Interviewer: The target is a type II toxin-antitoxin system RelE/ParE family toxin from Frankiaceae.

Its sequence is: MPTYAATVRFYADYRRLRPEQRAAFDRARKLFFQGLTEGRFHPSLRVKSFKSKPGMWELTWAPDGRALWSYGPPQPGHGSDPHVIWARVGSHDIFRD

The starting antibody Fv, numbered sequentially along each chain, is: VH: QVQLVQSGAEVKKPGASVKVSCKASGYDFEYDLIHWVRQAPGQGLEWMGRIFLPIGSTKYAPRLQDRVTMTRDTSTSTVYMELSSLRSEDTAVYYCARTSMDEELNDFVWGQGTTVTVSS VL: DVVMTQSPLSLPVTLGQPASISCKSSQSLLDSFGINWLNWFQQRPGQSPRRLIYKASNLDSGVPDRFSGSGSGTDFTLKISRVEAEDVGVYYCMQDIGALRTFGQGTRLEIK

A model of the two together, with the target as the first chain:
Amino acid sequence: MPTYAATVRFYADYRRLRPEQRAAFDRARKLFFQGLTEGRFHPSLRVKSFKSKPGMWELTWAPDGRALWSYGPPQPGHGSDPHVIWARVGSHDIFRD
Amino acid sequence: QVQLVQSGAEVKKPGASVKVSCKASGYDFEYDLIHWVRQAPGQGLEWMGRIFLPIGSTKYAPRLQDRVTMTRDTSTSTVYMELSSLRSEDTAVYYCARTSMDEELNDFVWGQGTTVTVSS
Amino acid sequence: DVVMTQSPLSLPVTLGQPASISCKSSQSLLDSFGINWLNWFQQRPGQSPRRLIYKASNLDSGVPDRFSGSGSGTDFTLKISRVEAEDVGVYYCMQDIGALRTFGQGTRLEIK
């Protein structure tokens, strides 16, 4: 099973979402982790690498909803399972920060 | 242009192991899945497994999971497939193939193949 | 374990005529979002395979539009509207709905 952690900024971002936005992101997050297990992401997530910033990726969780994430080091006791670090969540404006 | 270049042909005896390499060029290797597919003479394609390059996670076909190991070396943009306890039915051409988890890079690129012959 | 079954296994065709290849899966390849996780590959004599179709009906880049894919769930078809000499080879379907992939047995297309 994939593991995850998040930055301090991500937690602040997540708290600023409205309840319906948090639900939409949480649904996208479940689909995202299923994709890591299956070895492909569902096209609705529009997962893309962030070419100008190596190691950073984005996904889409709503029409104006985006999240930034990266892979982290494998975690003890989890073998080679993916480890994800959530960096940001919000609108397109998170790309400007 | 994305390219996958595989190591040269191998001749092995039953019971030995073989390690085939697959080197990527022309793109950022570290965001990819590399599949291994083999084809025995006159036969169809058999999916062996895949490795996800950012973290080295693997998934193997159940028939082969006890004998196959896939690894990566990100510093050289190279993936390795090792098959142990070789038998004559492992004689095949071994292909690596690349897909991306980036939705915008929706291609399926194959290496040239590596012939492995297992004979006494 | 998703088993992929192709028919026919051998397909002699007259140049310029249509060809049709069937692929059936032991389990549905249709996901809850309406996507069919079925691919078609072509392998010309002496060459590595090449993807033709993904997600059952999407033509891959650089593939001639005489190729098309259709079907849903467990039954899928690859069609060539007019067979050309360069179409000689073996055609494989492959499922990728889960973490494992499996190929059909292949269909050998020949000019008679």
């Amino acid at each position: 099973m994939p593991t995850y952690a998040a930055t301090v900024r991500f937690y602040a971002d997540y708290r600023r979402l409205r309840p319906e936005q948090r639900a939409a992101f949480d649904r996208a997050r479940k689909l995202f982790f299923q994709g890591l297990t299956e070895g492909r992401f569902h096209p609705s997530l529009r997962v893309k690498s962030f070419k100008s910033k190596p190691g950073m990726w984005e996904l889409t969780w709503a029409p104006d909803g985006r999240a930034l994430w990266s892979y982290g080091p494998p975690q003890p006791g989890h073998g080679s399972d993916p480890h994800v670090i959530w960096a940001r969540v919000g609108s397109h404006d998170i790309f400007r920060d | 242009q994305v390219q996958l270049v595989q190591s040269g042909a191998e001749v092995k005896k039953p019971g030995a192991s073989v390690k085939v390499s697959c080197k990527a060029s022309g793109y950022d290797f570290e965001y990819d899945l590399i599949h291994w597919v083999r084809q025995a003479p006159g036969q169809g394609l058999e999916w062996m497994g895949r490795i996800f390059l950012p973290i080295g996670s693997t998934k193997y076909a159940p028939r082969l999971q006890d004998r196959v190991t896939m690894t990566r070396d990100t510093s050289t943009s190279t993936v390795y497939m090792e098959l142990s306890s070789l038998r004559s039915e492992d004689t095949a051409v071994y292909y690596c193939a690349r897909t991306s988890m980036d939705e915008e890079l929706n291609d399926f690129v194959w290496g040239q193949g590596t012939t492995v012959t297992v004979s006494s | 374990d998703v088993v992929m079954t192709q028919s026919p296994l051998s397909l002699p065709v007259t140049l310029g005529q249509p060809a049709s290849i069937s692929c059936k899966s032991s389990q549905s390849l249709l996901d809850s979002f309406g996507i069919n996780w079925l691919n078609w590959f072509q392998q010309r004599p002496g060459q590595s395979p090449r993807r033709l179709i993904y997600k059952a009906s999407n033509l891959d880049s650089g593939v001639p539009d005489r190729f098309s894919g259709s079907g849903s769930g467990t039954d899928f078809t690859l069609k060539i509207s007019r067979v050309e000499a360069e179409d000689v080879g073996v055609y494989y379907c492959m499922q990728d709905i889960g973490a494992l992939r499996t190929f059909g047995q292949g269909t050998r297309l020949e000019i008679k």

Designer: All structures and outcomes here come from computation, not from experiment.

Interviewer: The first step is heavy-chain p.Ser57Asn, in CDR-H2. What happens?

Designer: The starting design has no reliable placement on the target, so Ser57 has no partners I can name. With the larger amide of asparagine, it is expected to be a weaker binder. The placement stays uncertain, and the start remains the working design.

Interviewer: What about light-chain p.Lys55Ile in CDR-L2 together with light-chain p.Arg101Tyr in CDR-L3?

Designer: Neither original residue has dependable contacts. The pair is expected to make a weaker binder and is dropped. Two positive charges go at once, and I can't assign the loss to either swap.

Interviewer: And heavy-chain p.Leu33Gly with light-chain p.Phe33Ile?

Designer: Those pairs are easier to follow one step at a time, so hold that question. At heavy-chain position 57, the working design keeps its serine.

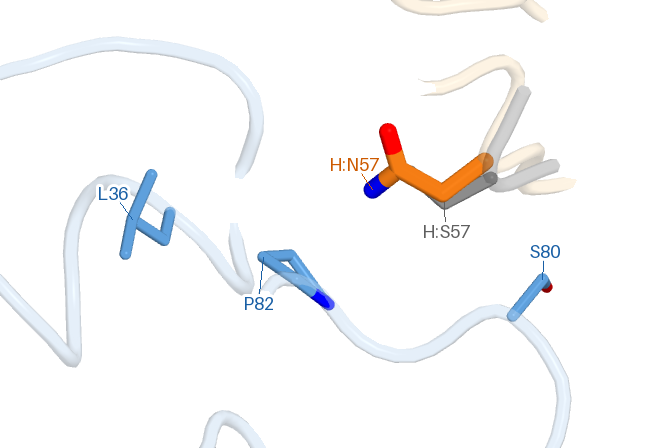
Heavy-chain p.Ser57Asn, with the old side chain gray, the new one orange, and target Leu36, Ser80 and Pro82 blue. These views use one predicted model apiece and draw its polar contacts as dashes; the text goes by what most predictions agree on, which may be fewer bonds.

Interviewer: And what does it keep after light-chain p.Lys55Ile and p.Arg101Tyr?

Designer: Both the lysine and the arginine. The variant has no settled position on the target, so contacts can't explain its result.

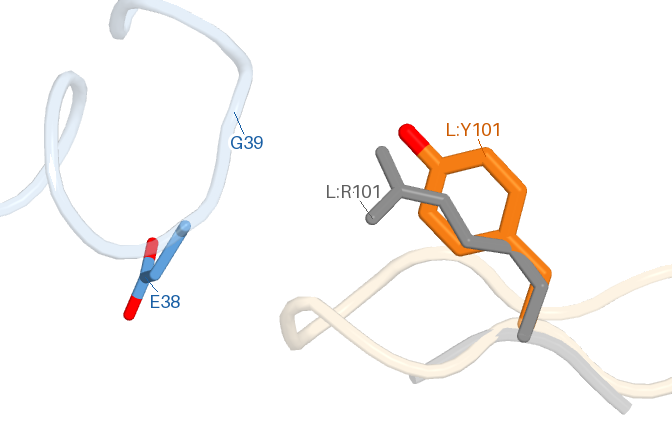
Light-chain p.Arg101Tyr with target Glu38 and Gly39.

Interviewer: Then how does heavy-chain p.Leu33Gly in CDR-H1 fare with light-chain p.Phe33Ile in CDR-L1?

Designer: What the leucine and phenylalanine touch is unknown at this stage. This variant is expected to be a weaker binder, so both stay. Glycine removes a side chain and can loosen a loop, but the docking remains too uncertain to support an explanation.

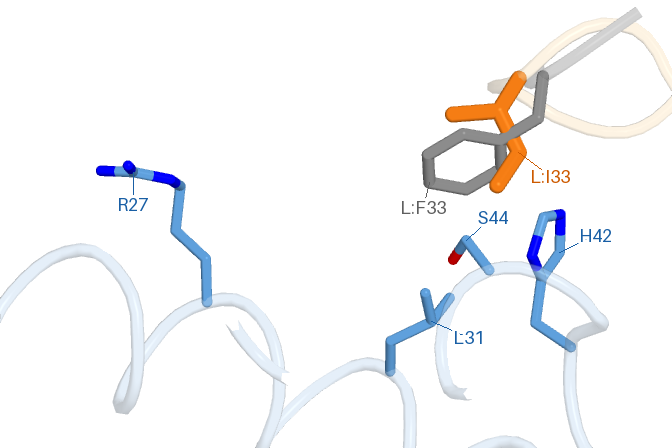
Light-chain p.Phe33Ile with target Arg27, Leu31, His42 and Ser44.

Interviewer: What does heavy-chain p.Tyr31Phe do in CDR-H1?

Designer: Tyr31 has no trustworthy partners here. A weaker binder is expected, and tyrosine is retained. Only the hydroxyl is removed, which suggests that it matters, though no contact shows how.

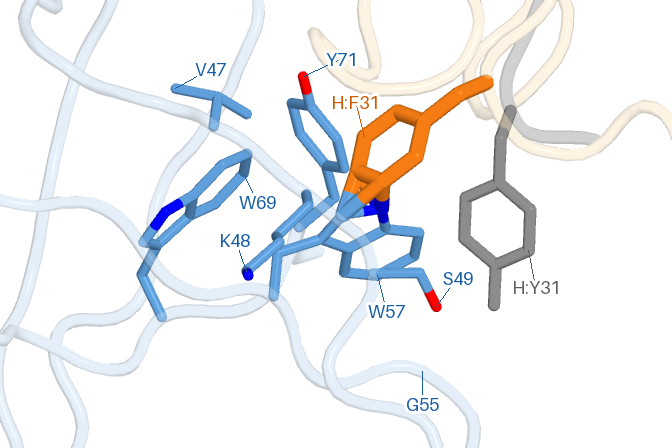
Heavy-chain p.Tyr31Phe with target residues including Ser49, Trp57 and Tyr71.

Interviewer: Suppose light-chain p.Phe33Ile is made alone?

Designer: Again I can't say what the ring touches. The swap by itself is expected to give a weaker binder and is discarded. Perhaps a flat aromatic suits this position better than a branched side chain, but the complex is still unresolved.

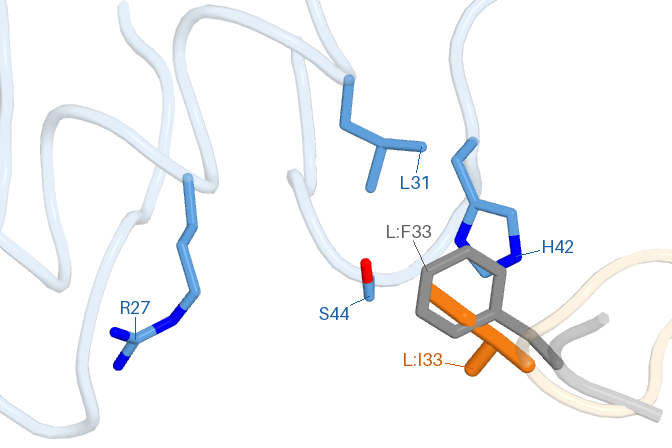
Light-chain p.Phe33Ile beside target Arg27, Leu31, His42 and Ser44.

Interviewer: How about heavy-chain p.Arg50Lys, in CDR-H2?

Designer: The partners of Arg50 are undefined. With lysine, the design is expected to be a weaker binder, still without a clear placement. Both residues are positive, so charge alone seems insufficient, and arginine stays.

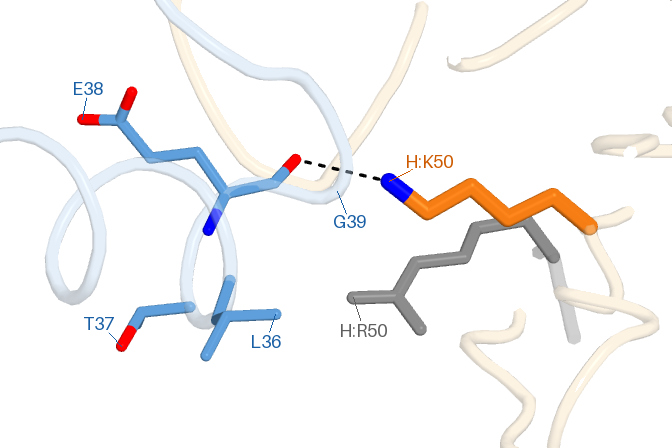
Heavy-chain p.Arg50Lys with target Leu36, Thr37, Glu38 and Gly39.

Interviewer: And heavy-chain p.Arg50Ser at the same position?

Designer: It replaces the same unplaced arginine and is likewise expected to yield a weaker binder, so it isn't kept. No contacts explain this, but both replacements lack the guanidinium group, whose reach and hydrogen bonding may be useful.

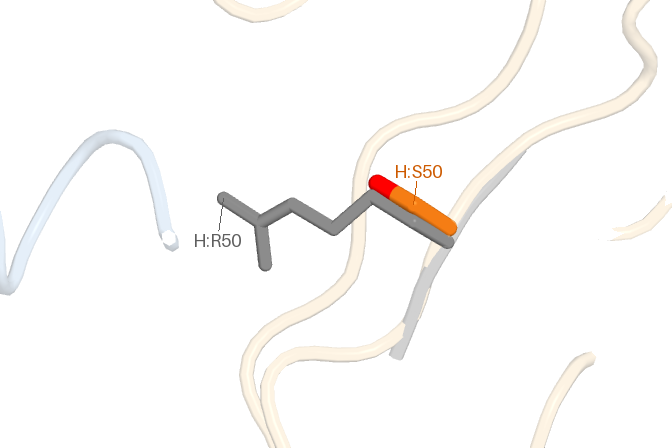
Heavy-chain p.Arg50Ser, with the old binder laid onto the new pose and no target residue near enough to draw.

Interviewer: This step pairs heavy-chain p.Phe52Ile in CDR-H2 with light-chain p.Phe33Asp. What follows?

Designer: Neither ring has an established contact. Replacing both is expected to produce a weaker binder, leaving the start as the working design. Lost aromatic surface could be responsible, but the placement is unreliable and the swaps can't be separated.

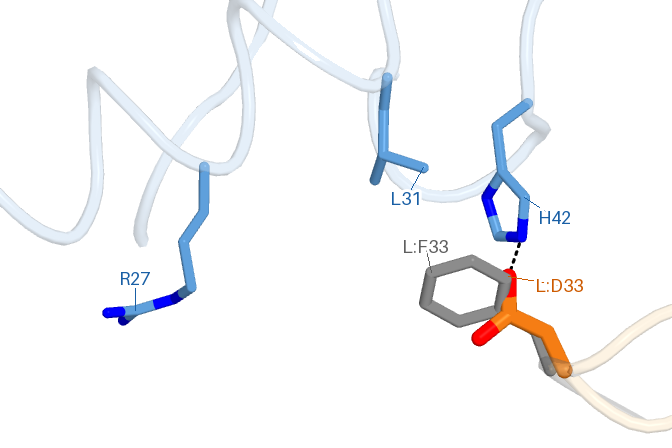
Light-chain p.Phe33Asp with target Arg27, Leu31 and His42.

Interviewer: What happens with heavy-chain p.Ile55Tyr, in CDR-H2?

Designer: Ile55 has no contacts I can trust. With tyrosine, the design is expected to be a far stronger binder, and it becomes the working design. The antibody now takes a definite position. Its new ring lies against target Tyr71, Pro74, Ser80 and Pro82, and the tyrosine hydrogen-bonds to the backbone of target Gly72 and His83. It probably anchors the complex by combining a broad face, well suited to prolines, with a hydroxyl that isoleucine lacks.

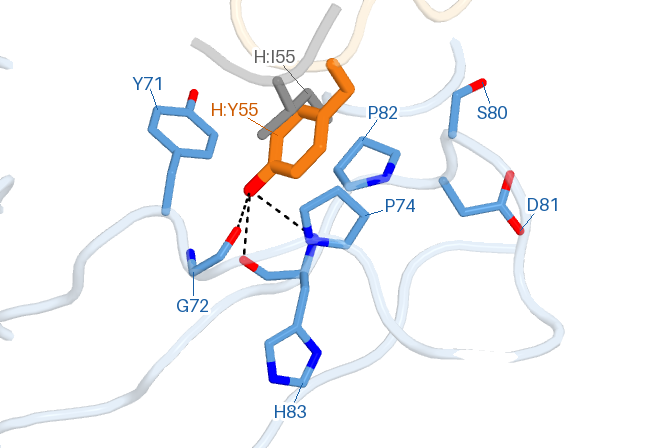
Heavy-chain p.Ile55Tyr with target residues including Tyr71, Gly72, Pro74, Pro82 and His83.

Interviewer: In CDR-H3, what comes of heavy-chain p.Glu103Gln?

Designer: Glu103 makes only a backbone-to-backbone hydrogen bond with target Val47. The glutamine version is expected to be a stronger binder and is carried forward. It keeps that bond, adds hydrogen bonds to the backbone of target Phe41, His42, Arg46 and Val47, and nestles against Phe41, Arg46 and Val47. The likely reason is that an amide can donate hydrogen bonds to backbone carbonyls, which a charged carboxylate cannot.

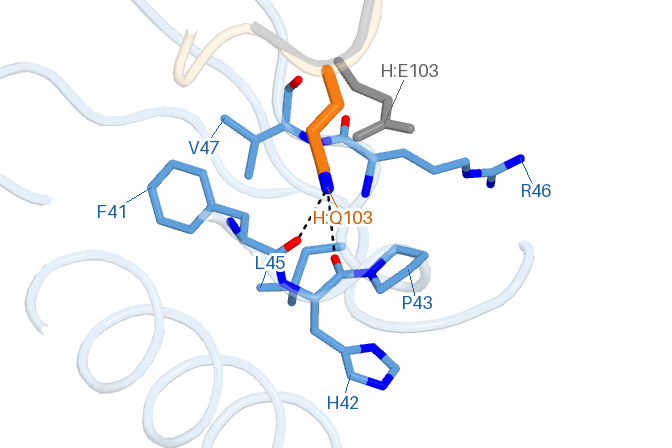
Heavy-chain p.Glu103Gln with target residues including Phe41, His42, Arg46 and Val47.

Interviewer: Back in CDR-H1, what about heavy-chain p.Tyr31Glu?

Designer: Tyr31 now rests against target Trp57 and Tyr71. Glutamate is expected to make the design a weaker binder, so tyrosine stays. Glu31 still meets Trp57 but loses Tyr71, and a new contact between light-chain Ile35 and target His42 evidently doesn't compensate. This aromatic patch probably prefers a ring to a charge, although the earlier phenylalanine result suggests that the ring isn't everything.

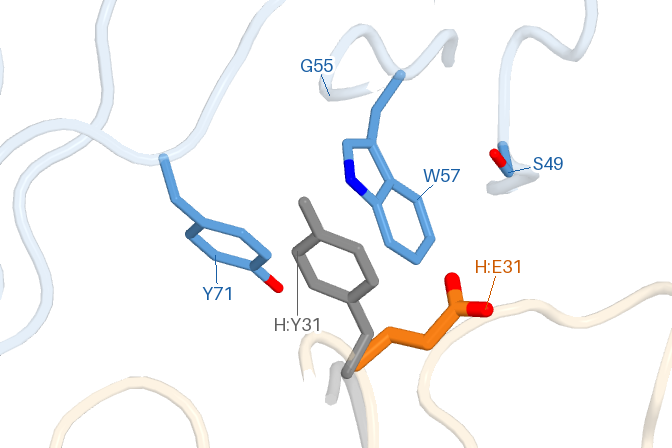
Heavy-chain p.Tyr31Glu with target Ser49, Gly55, Trp57 and Tyr71.

Interviewer: Heavy-chain p.Glu104Arg reverses a charge in CDR-H3. With what effect?

Designer: Glu104 lies against target Lys48 and forms a salt bridge with it. The variant is expected to be about as strong a binder, and the working design is unchanged. Arginine still touches Lys48 and hydrogen-bonds to the side chain and backbone of target Ser49, while heavy-chain Asp102 also gains a bond to Ser49. Those gains may offset losing the salt bridge and putting a positive charge near target Lys51.

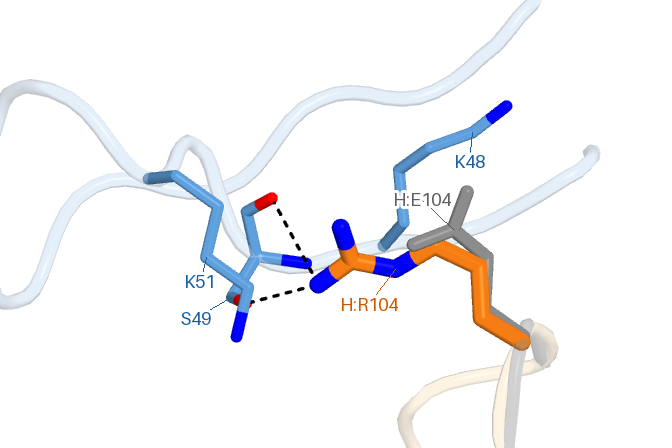
Heavy-chain p.Glu104Arg with target Lys48, Ser49 and Lys51.

Interviewer: What do heavy-chain p.Leu33Asn and p.Ser57Glu do together?

Designer: Leu33 touches target Gly39, and Ser57 touches target Ser80. A stronger binder is expected, and both swaps enter the working design. Asn33 hydrogen-bonds to the Gly39 backbone, while Glu57 reaches target Pro82 as well as Ser80. Light-chain Arg101 also ends up near target Arg40, a potentially repulsive pairing. The new bond, the broader packing or both could explain the gain, since neither swap is tried alone.

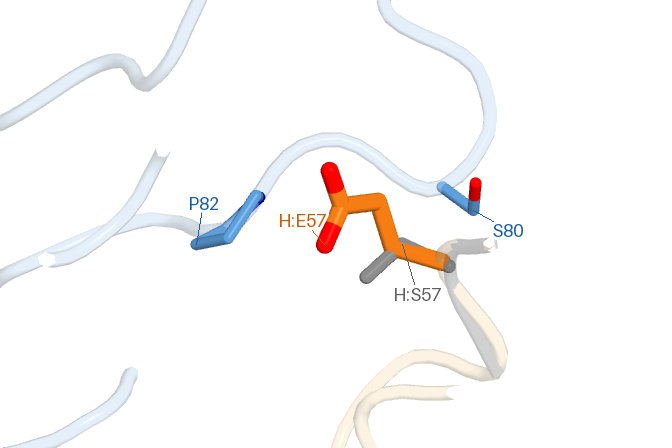
Heavy-chain p.Ser57Glu with target Ser80 and Pro82.

Interviewer: And heavy-chain p.Glu30Ile, in CDR-H1?

Designer: Glu30 makes no lasting contact with the target. The result is expected to be neither a stronger nor a weaker binder, so glutamate remains. Isoleucine doesn't engage the target either, which probably explains the indifference.

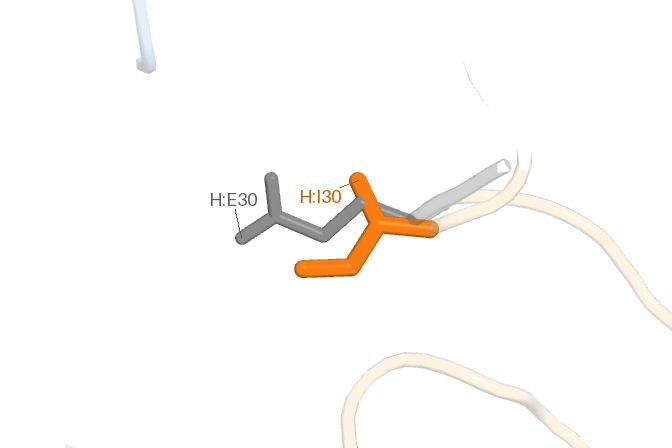
Heavy-chain p.Glu30Ile, with no target residue near enough to draw.

Interviewer: What if heavy-chain p.Glu30Ile and p.Glu104Arg are combined?

Designer: Glu30 still has no steady partner, while Glu104 now forms salt bridges with target Lys48 and Lys51. A binder of similar strength is expected, and neither swap is adopted. Ile30 stays unengaged. Arg104 again touches Lys48, sits near the like charge of Lys51 and bonds to target Ser49, as does heavy-chain Asp102. It looks like the same trade of salt bridges for hydrogen bonds.

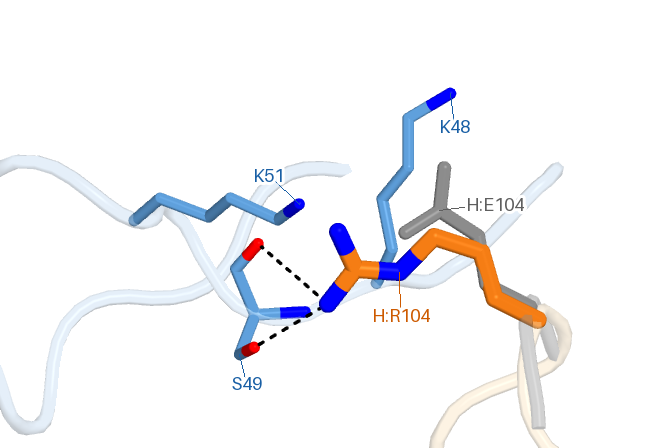
Heavy-chain p.Glu104Arg beside target Lys48, Ser49 and Lys51.

Interviewer: Which design comes out best overall?

Designer: The one carrying heavy-chain p.Leu33Asn, p.Ile55Tyr, p.Ser57Glu and p.Glu103Gln, with the light chain unchanged. It has a confidently modelled interface and is expected to be a far stronger binder than the start.

Its sequence is: VH: QVQLVQSGAEVKKPGASVKVSCKASGYDFEYDNIHWVRQAPGQGLEWMGRIFLPYGETKYAPRLQDRVTMTRDTSTSTVYMELSSLRSEDTAVYYCARTSMDQELNDFVWGQGTTVTVSS VL: DVVMTQSPLSLPVTLGQPASISCKSSQSLLDSFGINWLNWFQQRPGQSPRRLIYKASNLDSGVPDRFSGSGSGTDFTLKISRVEAEDVGVYYCMQDIGALRTFGQGTRLEIK

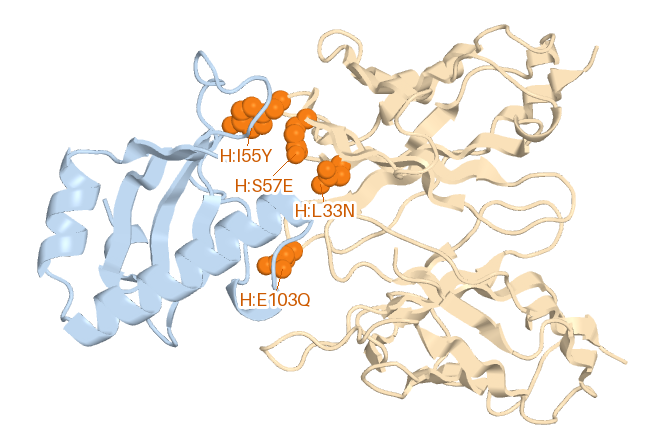
The whole final complex, with the target pale blue, the binder pale orange and the side chains that differ from the start as orange spheres.

Interviewer: So what does this target want from a binder?

Designer: The predictions favor aromatic packing combined with hydrogen bonds to the target's loop backbone. The clearest cases are heavy-chain Tyr55, among target Tyr71, Pro74 and Pro82, and the neutral amide of heavy-chain Gln103, along the stretch from target Phe41 to Val47. Heavy-chain Asn33 and Glu57 are favored as a pair.

Around them, heavy-chain Tyr31 covers target Trp57 and Tyr71, heavy-chain Phe52 meets Tyr71 and Pro82, and heavy-chain Arg50 bonds to the backbone of target Thr37. Light-chain Phe33 lies against target Leu31 and His42. Heavy-chain Met101 and light-chain Trp37 add packing around target Arg40, though neither is varied.

Heavy-chain position 30 tolerates glutamate or isoleucine, and position 104 glutamate or arginine. The predictions argue against an acid at heavy-chain 31 or 103. They also discourage removing the hydroxyl of heavy-chain Tyr31 or replacing heavy-chain Arg50 or light-chain Phe33, although that evidence comes from designs with no reliable placement on the target.